Client: The target is a DUF7574 domain-containing protein from Omegavirus, possibly just one domain of it, and the site is mostly helical.

The target sequence is: MTYGNYNNLNLTEVVEVSTYRECYDWRVLGVWWHEETNSYRVSTDAGCSCNSPWEYRKSLEDYGPPLTYVEARTKIQKEHFDPDCFSEKLDAIEKLVQFERNRQV

The starting design, a 64-residue minibinder, is: MKRYTAEEIERMSYEEQERYAFELMENDPELIAEMRRVLRESGGNLADAIEAFIVAVLAREAAQ

Computed backbone of the complex, before any changes:
């Protein structure tokens, strides 16, 4: 399996974005919602052309601690994104805000 | 939400300006589109774009 197996963990993907722009190396930030714990999970991963994001994540805890909306937003805001990936940072915040609004209806 | 004068914004570090810009966008998500526009108009100079975005938002609020 070359990808993470978060479908079996009942995680809903809110957003996944690159935080780094290089030819052979990658870094990503992901945001998920976990309904059963009423929480967000925010995590980063890094690798190279020989592996895939999240492939080593097996359990819910591997995707990070349960976070409130405010905590998730803060974690994204504090995360380092390459300057070339600033649009991706905006995308992540926009998707989180929109997901939270839709969740509260 | 803490408000700052233009002079206070100019004295902020890049990190403080970025944090404040995201606070503005959190309080008014429609401003995300404005940030994207300012970034395009700044030719990719991120530091200049963030400061220009904050100044523009504060100027529009003062005009209301």
């Amino acid at each position: 399996m070359t990808y993470g197996n978060y479908n079996n963990l009942n995680l809903t993907e809110v957003v996944e974005v690159s935080t780094y722009r290089e030819c052979y190396d990658w870094r990503v930030l992901g945001v998920w919602w976990h309904e059963e714990t009423n929480s967000y999970r925010v995590s980063t991963d890094a690798g190279c052309s020989c592996n895939s994001p999240w492939e080593y994540r097996k359990s819910l805890e591997d995707y990070g601690p349960p976070l409130t909306y405010v905590e998730a937003r803060t974690k994204i805001q504090k995360e380092h994104f390459d300057p070339d990936c600033f649009s991706e940072k905006l995308d992540a915040i926009e998707k989180l805000v929109q997901f939270e609004r839709n969740r509260q209806v | 939400m803490k408000r700052y004068t233009a002079e206070e914004i100019e004295r902020m570090s890049y990190e403080e300006q970025e944090r404040y810009a995201f606070e503005l966008m959190e309080n008014d998500p429609e401003l995300i589109a404005e940030m994207r526009r300012v970034l395009r108009e700044s030719g990719g100079n991120l530091a200049d774009a963030i400061e220009a975005f904050i100044v523009a938002v504060l100027a529009r609020e003062a005009a209301q």

How do they meet?

Consultant: Every structure and binding effect here is a prediction, and none of these binders has been made or assayed. The target offers a hydrophobic patch of F86, L90 and I93, with charged residues such as R73, K89, D91 and E94 around it. The binder covers this with helices 2, 3 and 4 and a loop. Each variant is compared with the parent sequence, meaning the best design so far.

Client: What happens with the replacements F22V and E26D together?

Consultant: Predicted affinity falls sharply. In the parent sequence, binder F22 on helix 2 rests against target Q77, F86, K89, L90 and I93, while E26 in the loop forms a salt bridge with target R73. The variant has no reliable bound structure. Both side chains get shorter, and this pair alone cannot show which matters.

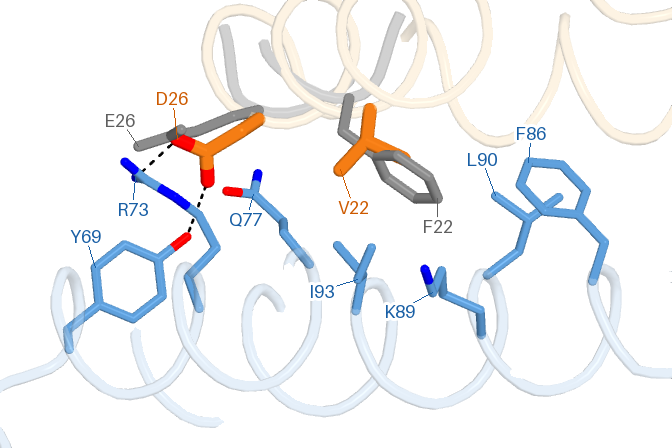
F22V and E26D, with old side chains in gray, new ones in orange and target residues, including R73, F86 and L90, in blue. Dashes in these pictures mark polar contacts in a single prediction; the description keeps to bonds found in a majority of the models.

Client: And I50M?

Consultant: It ranks far lower. Binder I50, on helix 4, lies against target F86, and with methionine the complex cannot be modelled confidently. Both residues are hydrophobic, so the compact, branched shape of isoleucine may be what suits this spot.

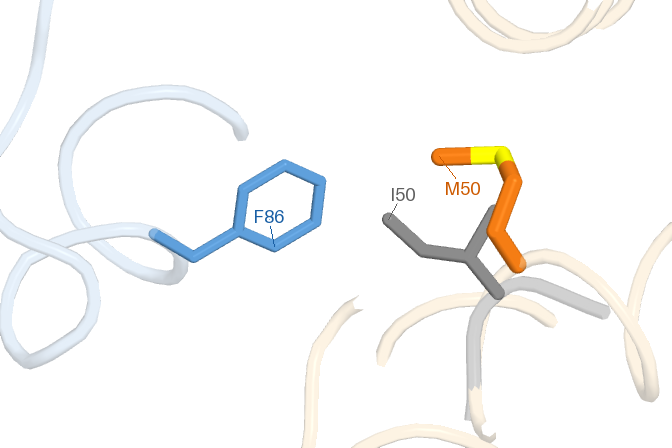
I50M beside target F86.

Client: What does F22L do?

Consultant: This replacement is predicted to diminish binding, and the binder's placement becomes uncertain. Leucine keeps the position nonpolar, but probably cannot cover the surface that the flat ring spans between target Q77 and L90.

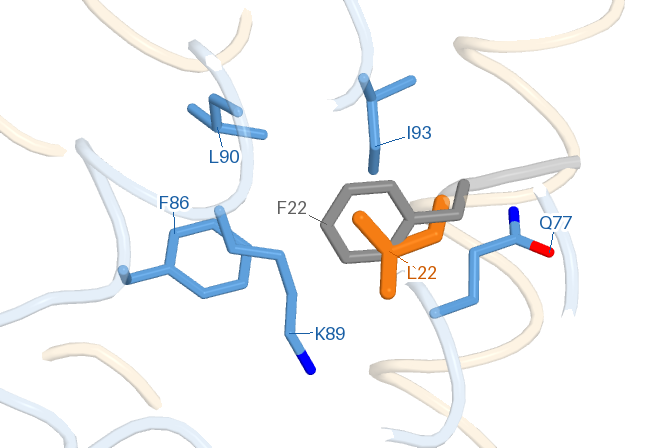
F22L with target Q77, F86, K89, L90 and I93.

Client: How about reversing a charge with E26K?

Consultant: That ranks far worse. No dependable pose emerges, but the likely cause is electrostatic: lysine removes the binder's salt bridge to target R73 and puts a positive charge near that arginine.

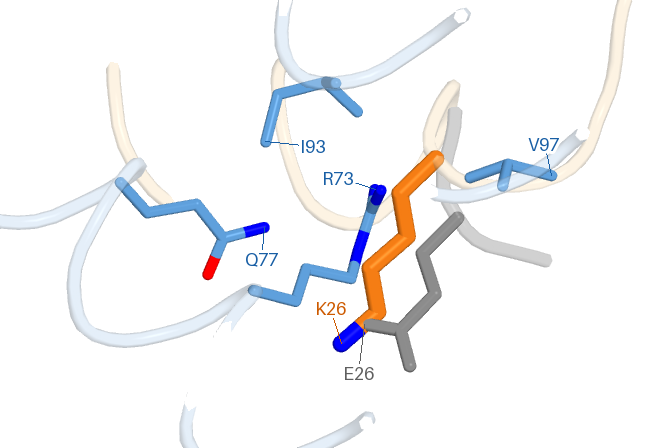
E26K laid onto the parent sequence's pose, near target R73, Q77, I93 and V97.

Client: And the reversal R19E?

Consultant: Predicted affinity rises, and R19E enters the parent sequence. Binder R19, on helix 2, has no lasting target contact, while E19 just grazes target K78. Binder P29 also loses its contact with target R101. The contacts explain little, though an acid near K78 plausibly turns repulsion into attraction.

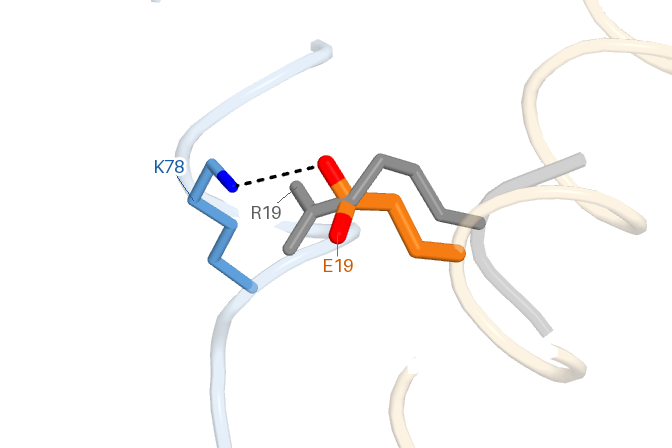
R19E beside target K78.

Client: What about a larger side chain, L39Y?

Consultant: The ranking is about level, so L39 stays. On binder helix 3, leucine hardly reaches target F86, whereas tyrosine settles against it. Binder E18 loses its own contact with F86, so one contact may simply be traded for another.

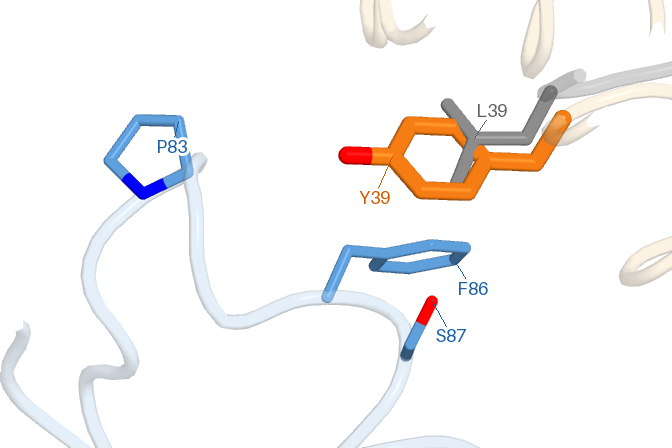
L39Y with target P83, F86 and S87.

Client: How does M25L fare?

Consultant: It ranks lower. Binder M25, on helix 2, presses against target L90, which leucine only brushes. The longer, unbranched methionine seems to supply the necessary reach.

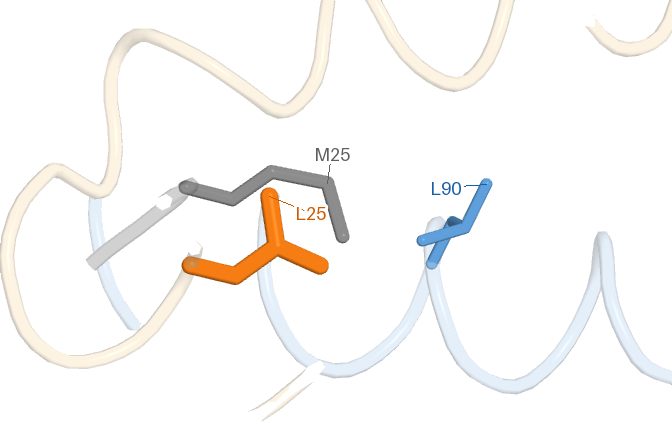
M25L beside target L90.

Client: And E26Y combined with I32A?

Consultant: The pair is predicted to diminish binding greatly, leaving no trustworthy pose. Tyrosine cannot keep the salt bridge to target R73, and alanine removes most of the helix 3 side chain that lies against target E94. Either loss, or both, could be responsible.

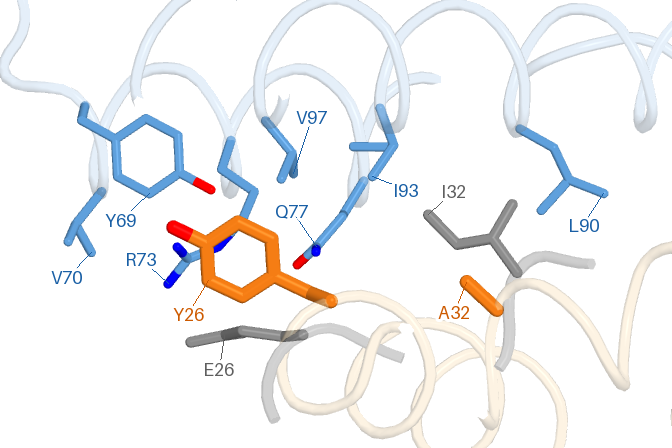
E26Y and I32A laid onto the parent sequence's pose, with target residues including Y69, R73, L90 and V97.

Client: What does F22L do now that E19 is present?

Consultant: Predicted affinity falls steeply. Again the ring's broad contact around target F86, L90 and I93 gives way to an uncertain placement. E19 evidently does not compensate for the smaller side chain.

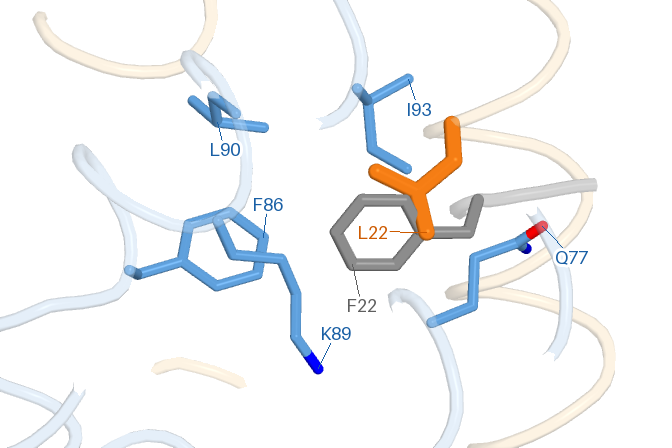
F22L in the E19 background, with target Q77, F86, K89, L90 and I93.

Client: What about an aromatic residue, I50Y?

Consultant: This variant ranks far worse and has no convincing bound arrangement. Tyrosine may be too bulky or polar for the space where binder I50 meets target F86. Together with methionine, it suggests a position that is particular about shape.

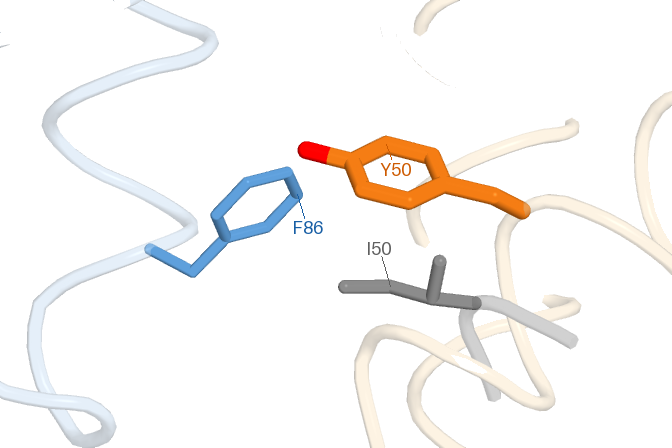
I50Y beside target F86.

Client: And E26D by itself?

Consultant: It is predicted to boost binding and joins the parent sequence. Like glutamate, aspartate lies against target R73 and forms a salt bridge, so the contacts do not explain the gain. A shorter acid might lose less freedom on pairing. The result also points to F22V as the likely problem in the earlier pair, although that variant lacks E19.

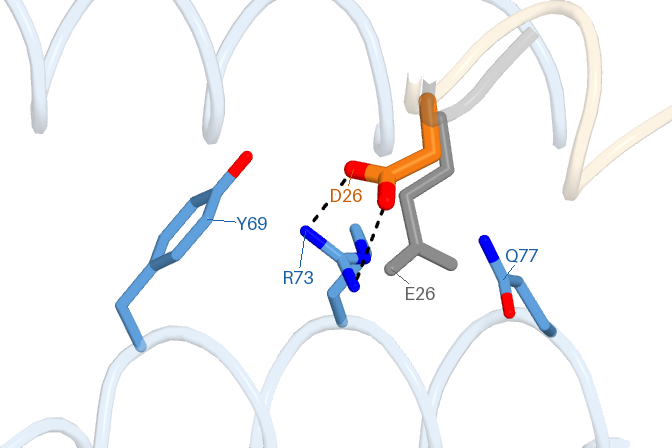
E26D with target Y69, R73 and Q77.

Client: What follows from P29L?

Consultant: The variant ranks higher, and L29 is carried forward. On binder helix 3, proline reaches target V97 and, inconsistently, R101. Leucine covers both and extends to E94 and Q98. The backbone of binder N27 gains a hydrogen bond to target R101, while D26 keeps its salt bridge to target R73 but loses close packing. Broader coverage probably helps, as may freeing the backbone from proline's ring.

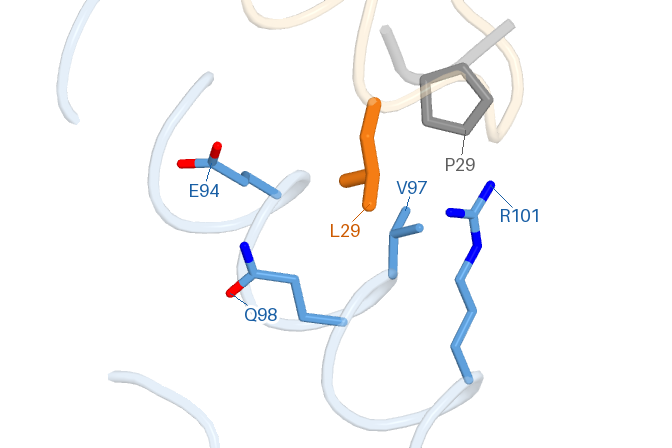
P29L with target E94, V97, Q98 and R101.

Client: How does the isomer compare, L29I?

Consultant: Predicted affinity falls. Isoleucine keeps target V97 but loses E94, Q98 and R101. It branches nearer the backbone than leucine does, which likely puts its bulk in a less useful place.

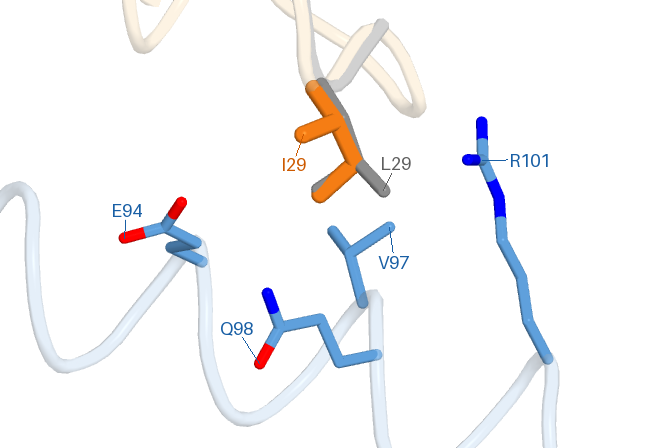
L29I with target E94, V97, Q98 and R101.

Client: And L29Y?

Consultant: It ranks far lower. Yet tyrosine retains leucine's contacts and adds a hydrogen bond to the backbone of target Q98, while binder D26 gains a hydrogen bond to target Y69 and packing against R73. These contacts do not account for the drop. Strain or the cost of burying a hydroxyl might, so extra contacts are no guarantee of a better design.

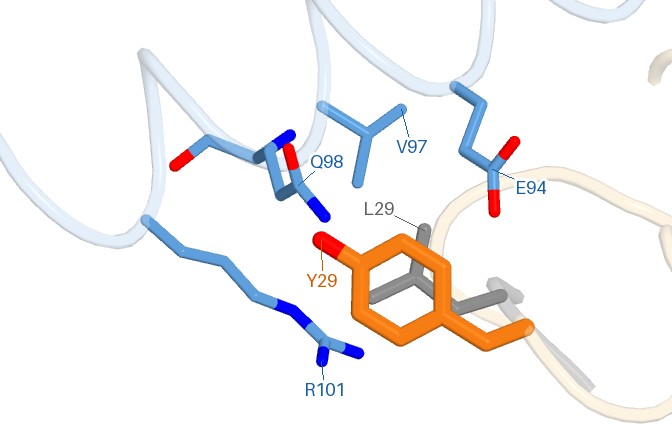
L29Y with target E94, V97, Q98 and R101.

Client: What about removing a charge with E19Q?

Consultant: Predicted affinity is essentially unchanged, and the parent sequence keeps E19. The glancing contact with target K78 gives way to a hydrogen bond to the backbone of target Q77. That bond may offset the lost charge attraction.

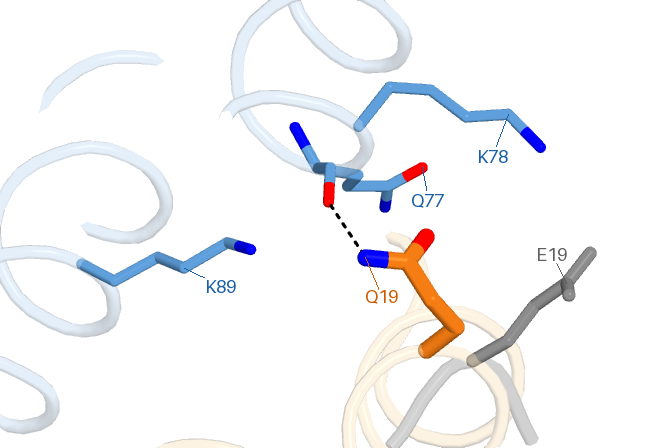
E19Q with target Q77, K78 and K89.

Client: And E19Q together with N27G?

Consultant: This pair ranks better, and both replacements enter the parent sequence. Q19 again bonds to the backbone of target Q77. In the binder loop, G27 gives up the backbone hydrogen bond to target R101 and skims Y69, R73, Q77, I93 and V97. Binder Y14 and E18 gain packing against target P83 and K89 respectively, while binder I32 leaves target E94. Since E19Q alone is neutral, N27G appears to make the difference, alone or with Q19, perhaps by letting the loop bend and the helices settle.

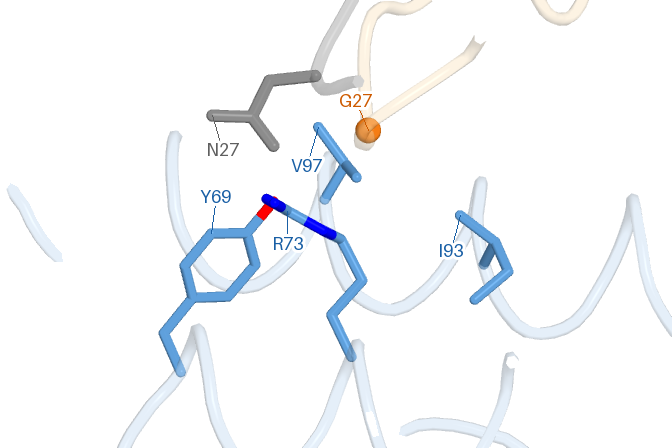
N27G with target Y69, R73, I93 and V97.

Client: How does R36L do?

Consultant: It is predicted to diminish binding. Binder R36, on helix 3, lies along target L90 and forms salt bridges with D91 and E94. Leucine keeps L90 and adds S87, but cannot pair with the acids. Binder I32 and L39 pick up target E94 and S87 respectively, while Y14 and E18 lose their new packing. The added contacts apparently fail to repay these losses.

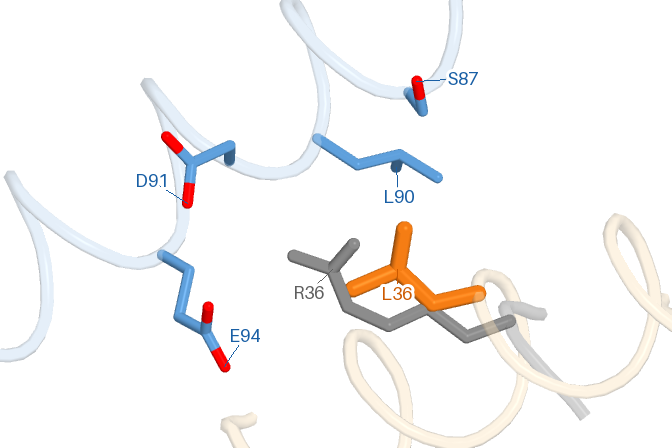
R36L with target S87, L90, D91 and E94.

Client: And F22Q with R36I?

Consultant: Predicted affinity falls a long way, and the bound structure is unreliable. A polar amide replaces the ring over the target's hydrophobic patch, and isoleucine removes the charge that pairs with target D91 and E94. Both plausibly hurt, but their shares cannot be separated.

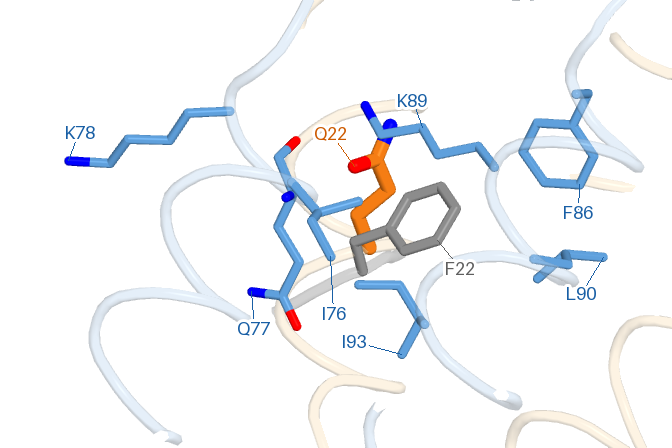
F22Q laid onto the parent sequence's pose, with target residues including Q77, F86, L90 and I93.

Client: Which design ranks highest overall?

Consultant: The one carrying R19Q, E26D, N27G and P29L relative to the start. It ranks far better than the starting design, and its interface is predicted with confidence.

Its sequence is: MKRYTAEEIERMSYEEQEQYAFELMDGDLELIAEMRRVLRESGGNLADAIEAFIVAVLAREAAQ

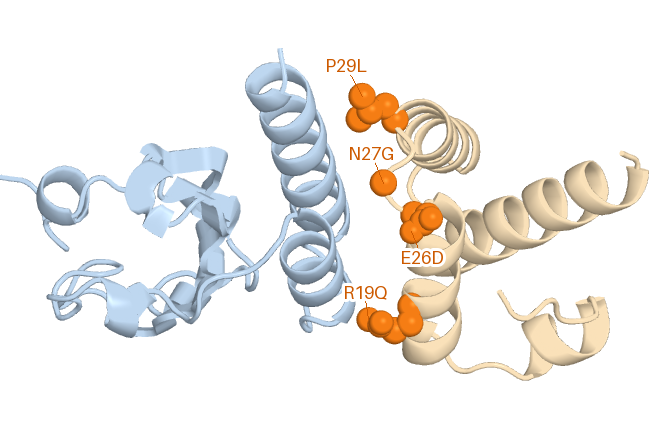
The whole final complex, with the target in pale blue, the binder in pale orange and side chains that differ from the start as orange spheres.

Client: What does this target want from a binder?

Consultant: The predictions favor a closely fitted hydrophobic center over target F86, L90 and I93: phenylalanine at binder position 22, methionine at 25 and isoleucine at 50. Binder M35 and L46 also cover this patch, though no variant probes them. Around it, they favor complementary charges, with binder D26 facing target R73, R36 facing D91 and E94, and E18 facing K89. At the edges, leucine suits position 29, glutamine or glutamate suits 19, and glycine suits 27, at least alongside Q19.

They argue against smaller side chains at 22, leucine at 25, methionine or tyrosine at 50, positive charge at 19 or 26, and a nonpolar residue at 36. At 29, proline, isoleucine and tyrosine all rank below leucine.